Student: The target is an XRE family transcriptional regulator from Bacteroidales: MTITQDGINITKRFFEAIEILRLDKYIRGVQTFTRNHGINYWNMMTIRKEPDKHILKPEYILWLCDDYNISLEWIMNGNGMFYKSKHNHD

The starting antibody Fv, numbered sequentially along each chain, is: VH: EVQLVESGGGLVQPGGSLRLSCAASGFSVTSYAIHWVRQAPGKGLEWVAATFIDLGESTYADSVKGRFTISADTSKNTAYLQMNSLRAEDTAVYYCARPSKETGGAFAYWGQGTLVTVSS VL: DIQMTQSPSSLSASVGDRVTITCRASQSINNDLAWYQQKPGKAPKLLIYSASNLQSGVPSRFSGSRSGTDFTLTISSLQPEDFATYYCQQILDIITFGQGTKVEIK

The two are predicted to dock like this:
């Protein structure tokens, strides 16, 4: 199975987001997220180890962003601020 | 051929320490989670601990947390289970085990086991 | 923590019998359930992973199924080499095993 560089980069930003959340003290690590959603921890760690060989499910991205107010655009293409802005003024 | 070989078991007094080895061949210990599972004589299987050596991440069963530590020597392709503050209830055959990529974390490969006896 | 309640603890059967063993999880574990066979003095051998997938090299008389949190291992026609102890294992996070089922010759 061939995973594109875009797919690899999205997966890497997903795990970067988890590390940012840990440093910001919102979570203790990957296990916080996997337990909250009933996700197999061991499979998630396999995706983390080999992002070029294992597909991250797109709903994981949606759930992480919804749980912690993370910009979907930041995960998908690295653009903009990490957290969603609450203020949109001129 | 994938193989796992445990060693280092033996007789130890309560409160003592012992280090078990899991020597791997046919794969790198950095490529898969390495698990430890124990079985007391005449009893069932109990998961003990796991590690992702390359990530430096380990998870422990509550019964051993704070007493057991996983480590590795990648140059020897070997994982270790350091067991401290041993108790009689730690008496068991200790297995190391590894999943395969497709088995959802299930243990496709097991060693032969090494016996640890904790007795005064 | 997720408890796995395995039943029966033991059973007696004859060669050719259909054997069923069940495990119930204390909460949802999706399909993250494996079955193992263990013979005396040997390490366990993986039979079924992801609730229903047959491990390579395991005879097709072994099968696994799920209904909610209830999981079943079936041996369609028991053979002499199948007299052993069987364990279920949940693998969602912190791993736990059922207590085992000893299958004995009648």

Tutor: Every structure and binding outcome here is a prediction, and nothing has been measured.

Student: Would heavy serine 31 to threonine be a step backward for this binder?

Tutor: No, the prediction is more like standing still. Either residue only grazes target Lys49 from CDR-H1, so the added methyl has little to do. Heavy Lys101 also comes near the like charge of target Lys53, without evident cost. The starting design remains the parent.

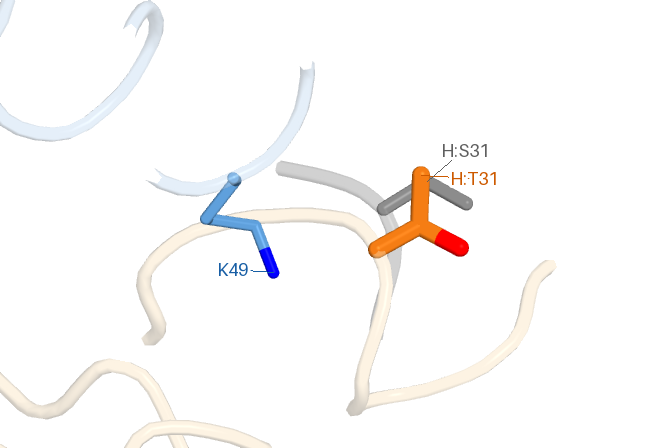
Heavy serine 31 to threonine beside target Lys49, with the old side chain gray, the new one orange and the target blue. These views use one predicted model apiece and draw its polar contacts as dashes; the description keeps to bonds found in a majority of the models.

Student: Is heavy histidine 35 to serine harmful or helpful?

Tutor: Neither, apparently: predicted binding is about the same. This CDR-H1 histidine rests against target Trp42, and the shorter serine loses that contact, while light Leu92 picks up target Ile39. The histidine seems dispensable here, but the parent keeps it.

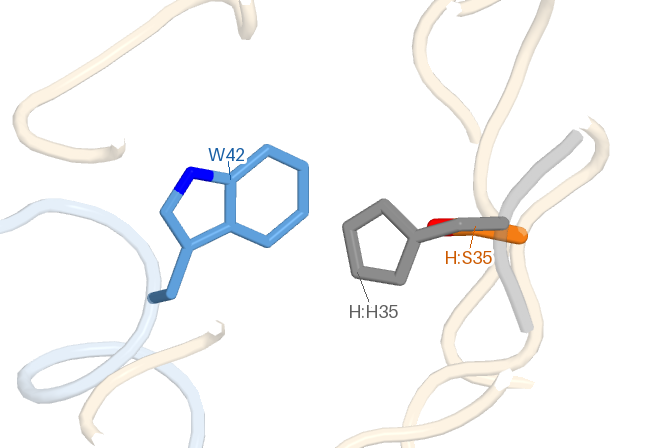
Heavy histidine 35 to serine, with target Trp42.

Student: Is the light aspartate 93 to leucine mutant better, worse or tied?

Tutor: Worse, by prediction. This CDR-L3 aspartate forms a salt bridge with target Arg35 and a hydrogen bond with target Gln31. Leucine still lies against Arg35 and keeps the backbone hydrogen bond to target Trp42, but loses both polar side-chain interactions, which probably explains the drop.

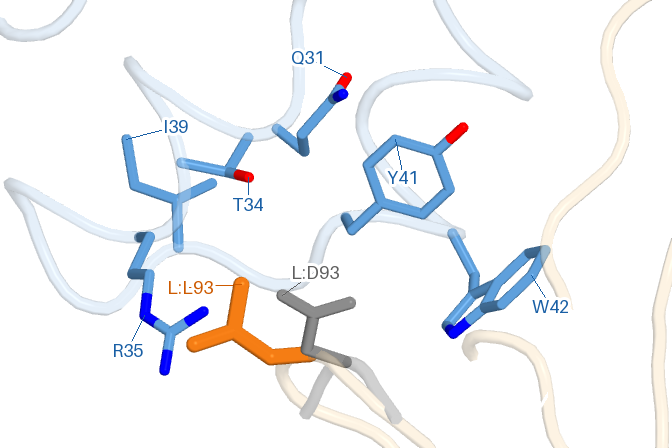
Light aspartate 93 to leucine, with target Gln31, Arg35 and Trp42.

Student: How does heavy alanine 50 to methionine compare with the parent?

Tutor: It probably matches the parent in modelled binding. Both residues touch target Trp42 from CDR-H2. Heavy framework Trp47 loses its contact with that ring, while light Asp1 gains a salt bridge to target Arg35. The extra bulk seems only to trade contacts, so alanine stays.

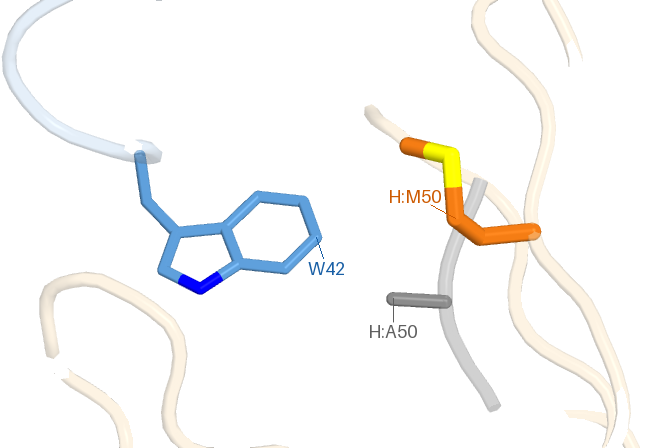
Heavy alanine 50 to methionine, with target Trp42.

Student: Can I order heavy phenylalanine 52 to leucine without worrying about losing binding?

Tutor: No, predicted binding drops sharply. The phenylalanine in CDR-H2 spans target Trp42, Met45 and Lys49, a surface that suits a broad, nonpolar ring. The leucine mutant cannot be placed reliably on the target, so its contacts offer no explanation.

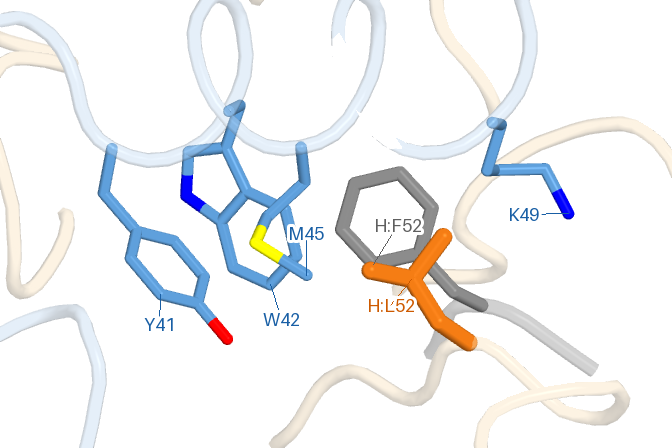
Heavy phenylalanine 52 to leucine, with target Tyr41, Trp42, Met45 and Lys49.

Student: Would light isoleucine 94 to phenylalanine be a step backward?

Tutor: No, a predicted step forward, and this mutant becomes the parent. Isoleucine in CDR-L3 only brushes target Arg35, whereas phenylalanine settles against target Gln31, Tyr41 and Trp42. It also takes over the backbone hydrogen bond to Trp42 from light Asp93, and heavy Asp54 gains packing against target Lys49. An aromatic ring meeting two aromatic neighbours plausibly supplies the gain.

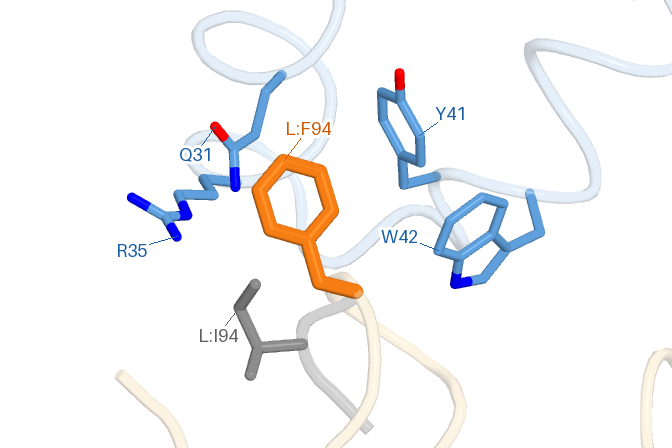
Light isoleucine 94 to phenylalanine, with target Gln31, Arg35, Tyr41 and Trp42.

Student: Does heavy leucine 55 to phenylalanine harm or help?

Tutor: It harms predicted binding. Leucine in CDR-H2 lies along target Arg48 and Lys49. Phenylalanine keeps both and adds target Met45, but heavy Asp54 loses its packing against Lys49. The ring may crowd its neighbour; touching more of the target need not mean fitting better.

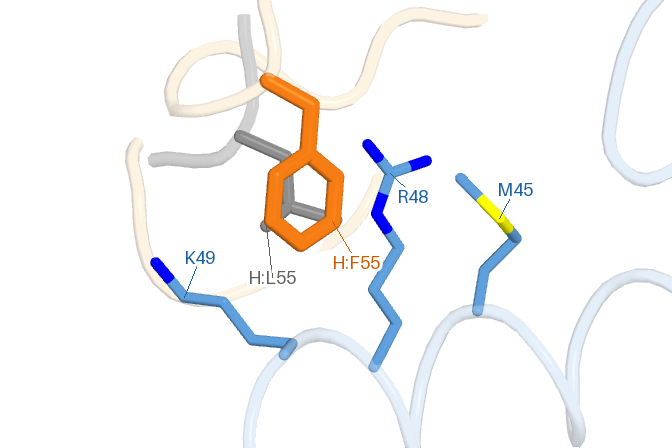
Heavy leucine 55 to phenylalanine, with target Met45, Arg48 and Lys49.

Student: How would you tag heavy leucine 55 to aspartate: better, worse or tie?

Tutor: Far worse in the prediction, with no dependable binding arrangement. An acid might look attractive beside target Arg48 and Lys49, but heavy Glu57 and Asp54 already pair with those charges. Leucine probably suits their hydrocarbon stems, while another carboxylate may repel the neighbouring acids.

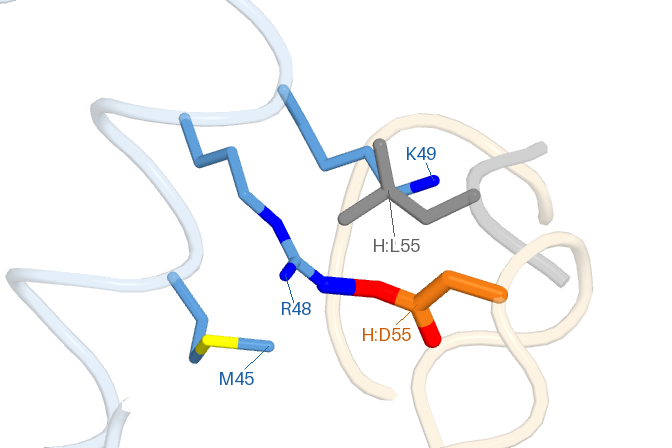
Heavy leucine 55 to aspartate, with target Met45, Arg48 and Lys49.

Student: How does heavy histidine 35 to leucine fare against the parent?

Tutor: It is expected to underperform. Leucine still touches target Trp42, and heavy Ala33 joins it, but heavy Trp47 and Ala50 lose that ring. Heavy Phe52 gains target Tyr41, while heavy Asp54 loses packing against target Lys49. Since serine is tolerated in the earlier parent, the trouble may be leucine's branched shape disturbing its surroundings.

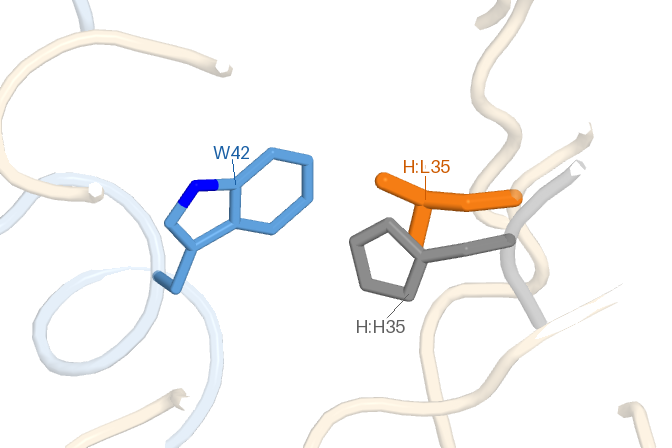
Heavy histidine 35 to leucine, with target Trp42.

Student: Can I order light leucine 92 to phenylalanine without risking binding?

Tutor: Yes, binding is predicted to improve greatly, making this the new parent. Both residues contact target Asn40 from CDR-L3 and form a backbone-to-backbone hydrogen bond with target Tyr41. Phenylalanine also covers target Gly38 and Ile39. A flat ring probably fits well against this loop, where glycine leaves the backbone accessible. The gain comes despite lost hydrogen bonds from light Asn30 to the Gly38 backbone and from light Asp93 to target Gln31.

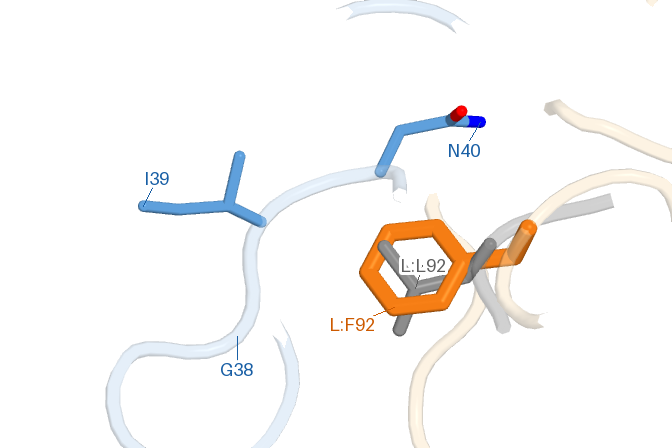
Light leucine 92 to phenylalanine, with target Gly38, Ile39 and Asn40.

Student: Would light phenylalanine 92 to histidine set the binder back?

Tutor: Yes, computed binding worsens. Histidine keeps the contacts with target Asn40 and Tyr41 and hydrogen-bonds to the backbone of target Gly38, but gives up the packing over Gly38 and Ile39. Heavy Glu57 also loses packing against target Arg48. The new bond apparently cannot replace the larger, nonpolar face.

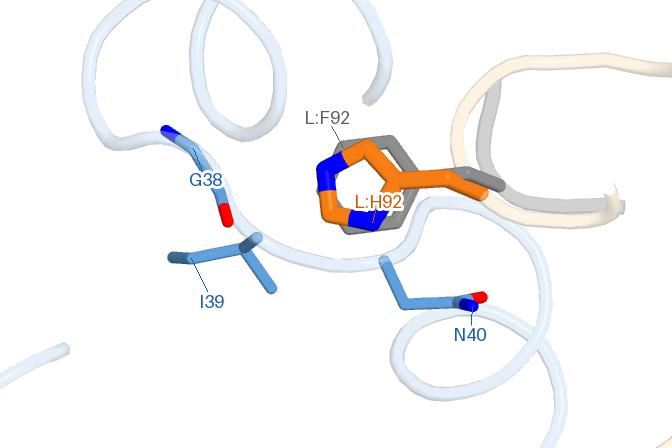
Light phenylalanine 92 to histidine, with target Gly38, Ile39 and Asn40.

Student: Is light phenylalanine 92 to valine harmful or helpful?

Tutor: Very harmful, according to the prediction. Valine retains target Asn40 and the backbone bond to target Tyr41, but seems too short to cover Gly38 and Ile39. Light Asp93 regains its hydrogen bond to target Gln31, which does not rescue the mutant.

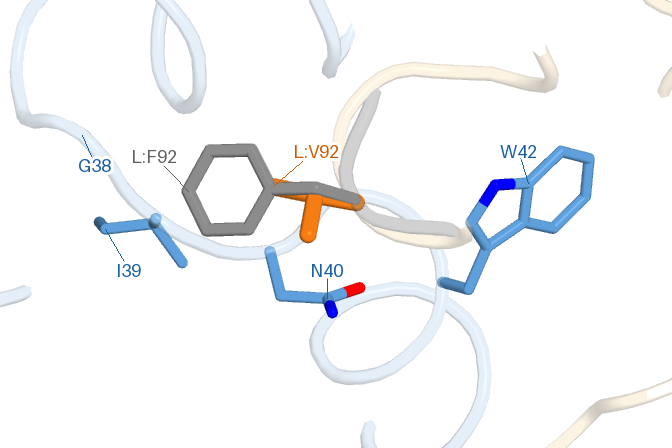
Light phenylalanine 92 to valine, with target Gly38, Ile39, Asn40 and Trp42.

Student: Better, worse or tie for light aspartate 32 to threonine?

Tutor: Worse, by a large predicted margin. This CDR-L1 aspartate hydrogen-bonds to target Asn40. Threonine is uncharged and has less reach, so it may miss that bond, though the mutant's placement is too uncertain to confirm this.

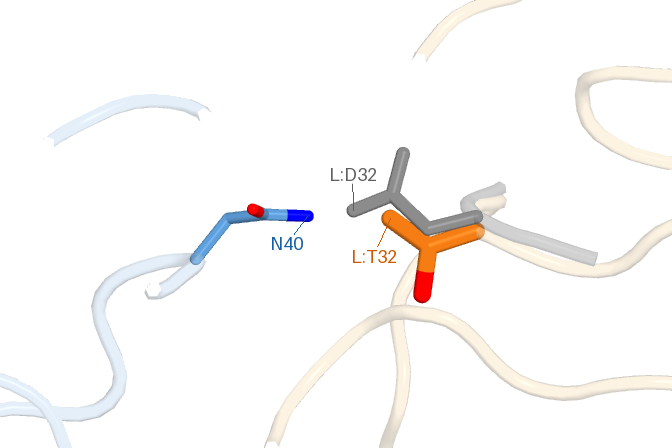
Light aspartate 32 to threonine, laid onto the parent's pose, with target Asn40.

Student: How do you rate heavy lysine 101 to arginine against the parent?

Tutor: It probably matches the parent in predicted binding. Either residue in CDR-H3 forms a salt bridge with target Glu50, as one might expect when the positive charge is conserved. Lysine stays.

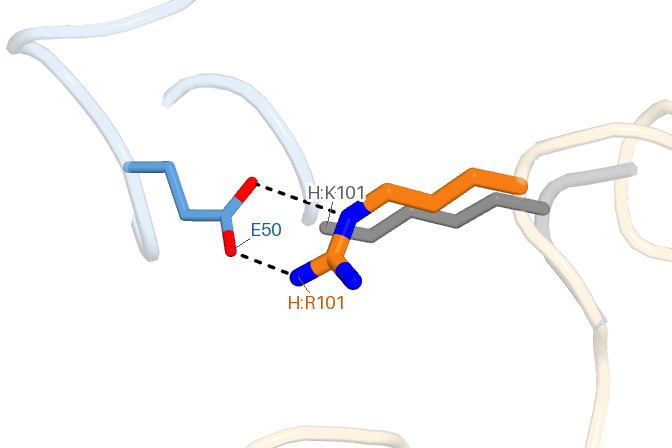
Heavy lysine 101 to arginine, with target Glu50.

Student: Could I order heavy glycine 104 to lysine without fear of weaker binding?

Tutor: Yes, modelled binding improves, and this mutant becomes the parent. Neither residue at this CDR-H3 position makes a lasting contact with the target. Meanwhile, heavy Lys101 loses its salt bridge to target Glu50, and light Phe94 loses packing against target Trp42. The contacts do not explain this gain.

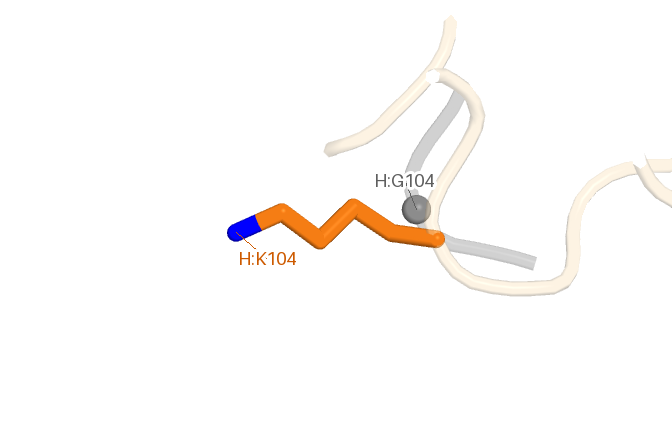
Heavy glycine 104 to lysine, with no target residue close enough to draw.

Student: Would light phenylalanine 92 to leucine be a step backward in this parent?

Tutor: Yes, predicted binding worsens. Restoring leucine preserves the contacts with target Asn40 and Tyr41 but uncovers Gly38 and Ile39. Although light Phe94 regains packing against target Trp42, covering that loop again seems to matter more.

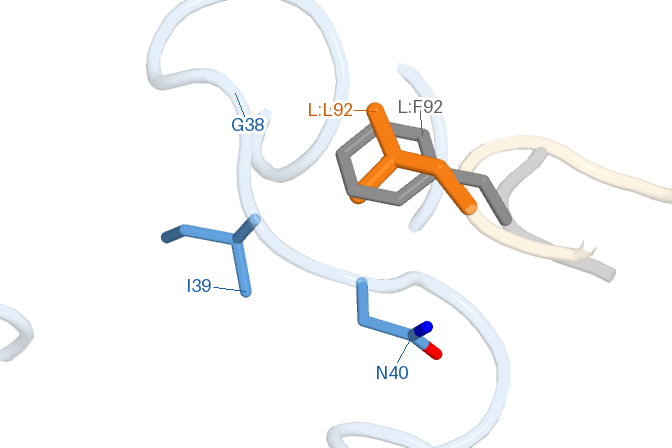
Light phenylalanine 92 to leucine, with target Gly38, Ile39 and Asn40.

Student: Is heavy phenylalanine 52 to valine harmful or helpful?

Tutor: Neither, as computed, so phenylalanine stays. Valine gives up target Trp42 and Met45 and only skims Lys49. Heavy Trp47 also loses Trp42, and heavy Glu57 loses Met45. The contacts explain neither the tie nor the contrast with leucine. The parent has changed since that mutant, and its improvements may cushion the loss, but no comparison isolates this.

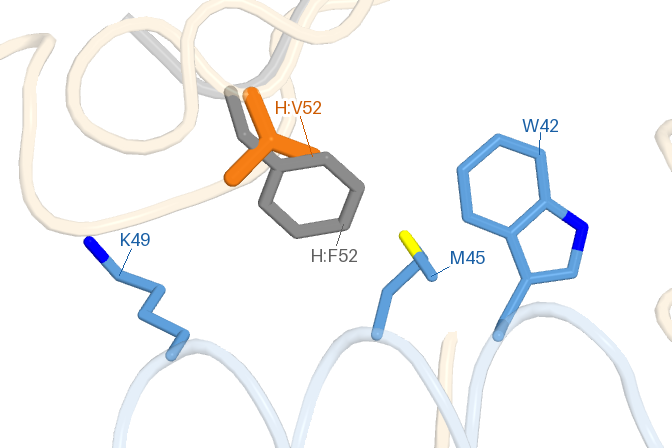
Heavy phenylalanine 52 to valine, with target Trp42, Met45 and Lys49.

Student: Which design comes out best overall?

Tutor: The one combining light isoleucine 94 to phenylalanine, light leucine 92 to phenylalanine and heavy glycine 104 to lysine. It is predicted to bind far better than the start, with a confidently modelled interface: VH: EVQLVESGGGLVQPGGSLRLSCAASGFSVTSYAIHWVRQAPGKGLEWVAATFIDLGESTYADSVKGRFTISADTSKNTAYLQMNSLRAEDTAVYYCARPSKETKGAFAYWGQGTLVTVSS VL: DIQMTQSPSSLSASVGDRVTITCRASQSINNDLAWYQQKPGKAPKLLIYSASNLQSGVPSRFSGSRSGTDFTLTISSLQPEDFATYYCQQIFDFITFGQGTKVEIK

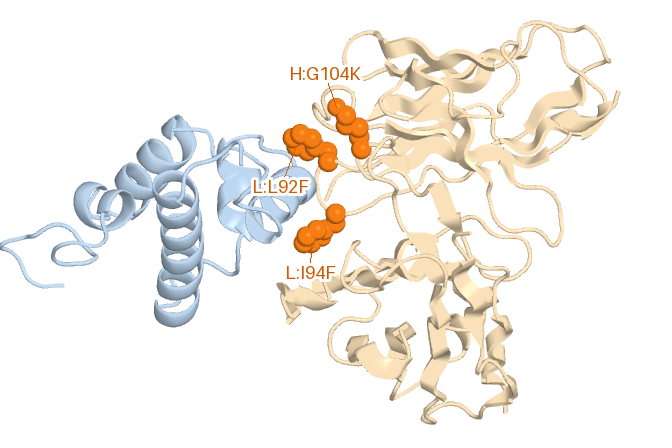
The whole final complex, with the target pale blue, the binder pale orange and the side chains that differ from the start as orange spheres.

Student: What does this target want from a binder?

Tutor: The predictions favor aromatic rings in CDR-L3: light Phe92 over the target loop from Gly38 to Asn40, and light Phe94 against target Gln31 and Tyr41. Beside them, they favor short acidic side chains, with light Asp93 pairing with target Arg35 and light Asp32 hydrogen-bonding to target Asn40.

Target Trp42 sits among heavy His35, Trp47, Ala50 and Phe52 and light Ile91 and Ile95, a largely nonpolar lining that tolerates some mutations but gains from none of those tried. At target Arg48 and Lys49, the preferred arrangement is aliphatic heavy Leu55 flanked by acidic Asp54 and Glu57. Heavy Lys104 is favored for reasons that remain unclear.

The predictions argue against smaller or more polar residues at light 92, leucine at light 93, threonine at light 32, and phenylalanine or aspartate at heavy 55. Leucine is also best avoided at heavy 35 and 52, even though a smaller residue is tolerated at each in a different parent.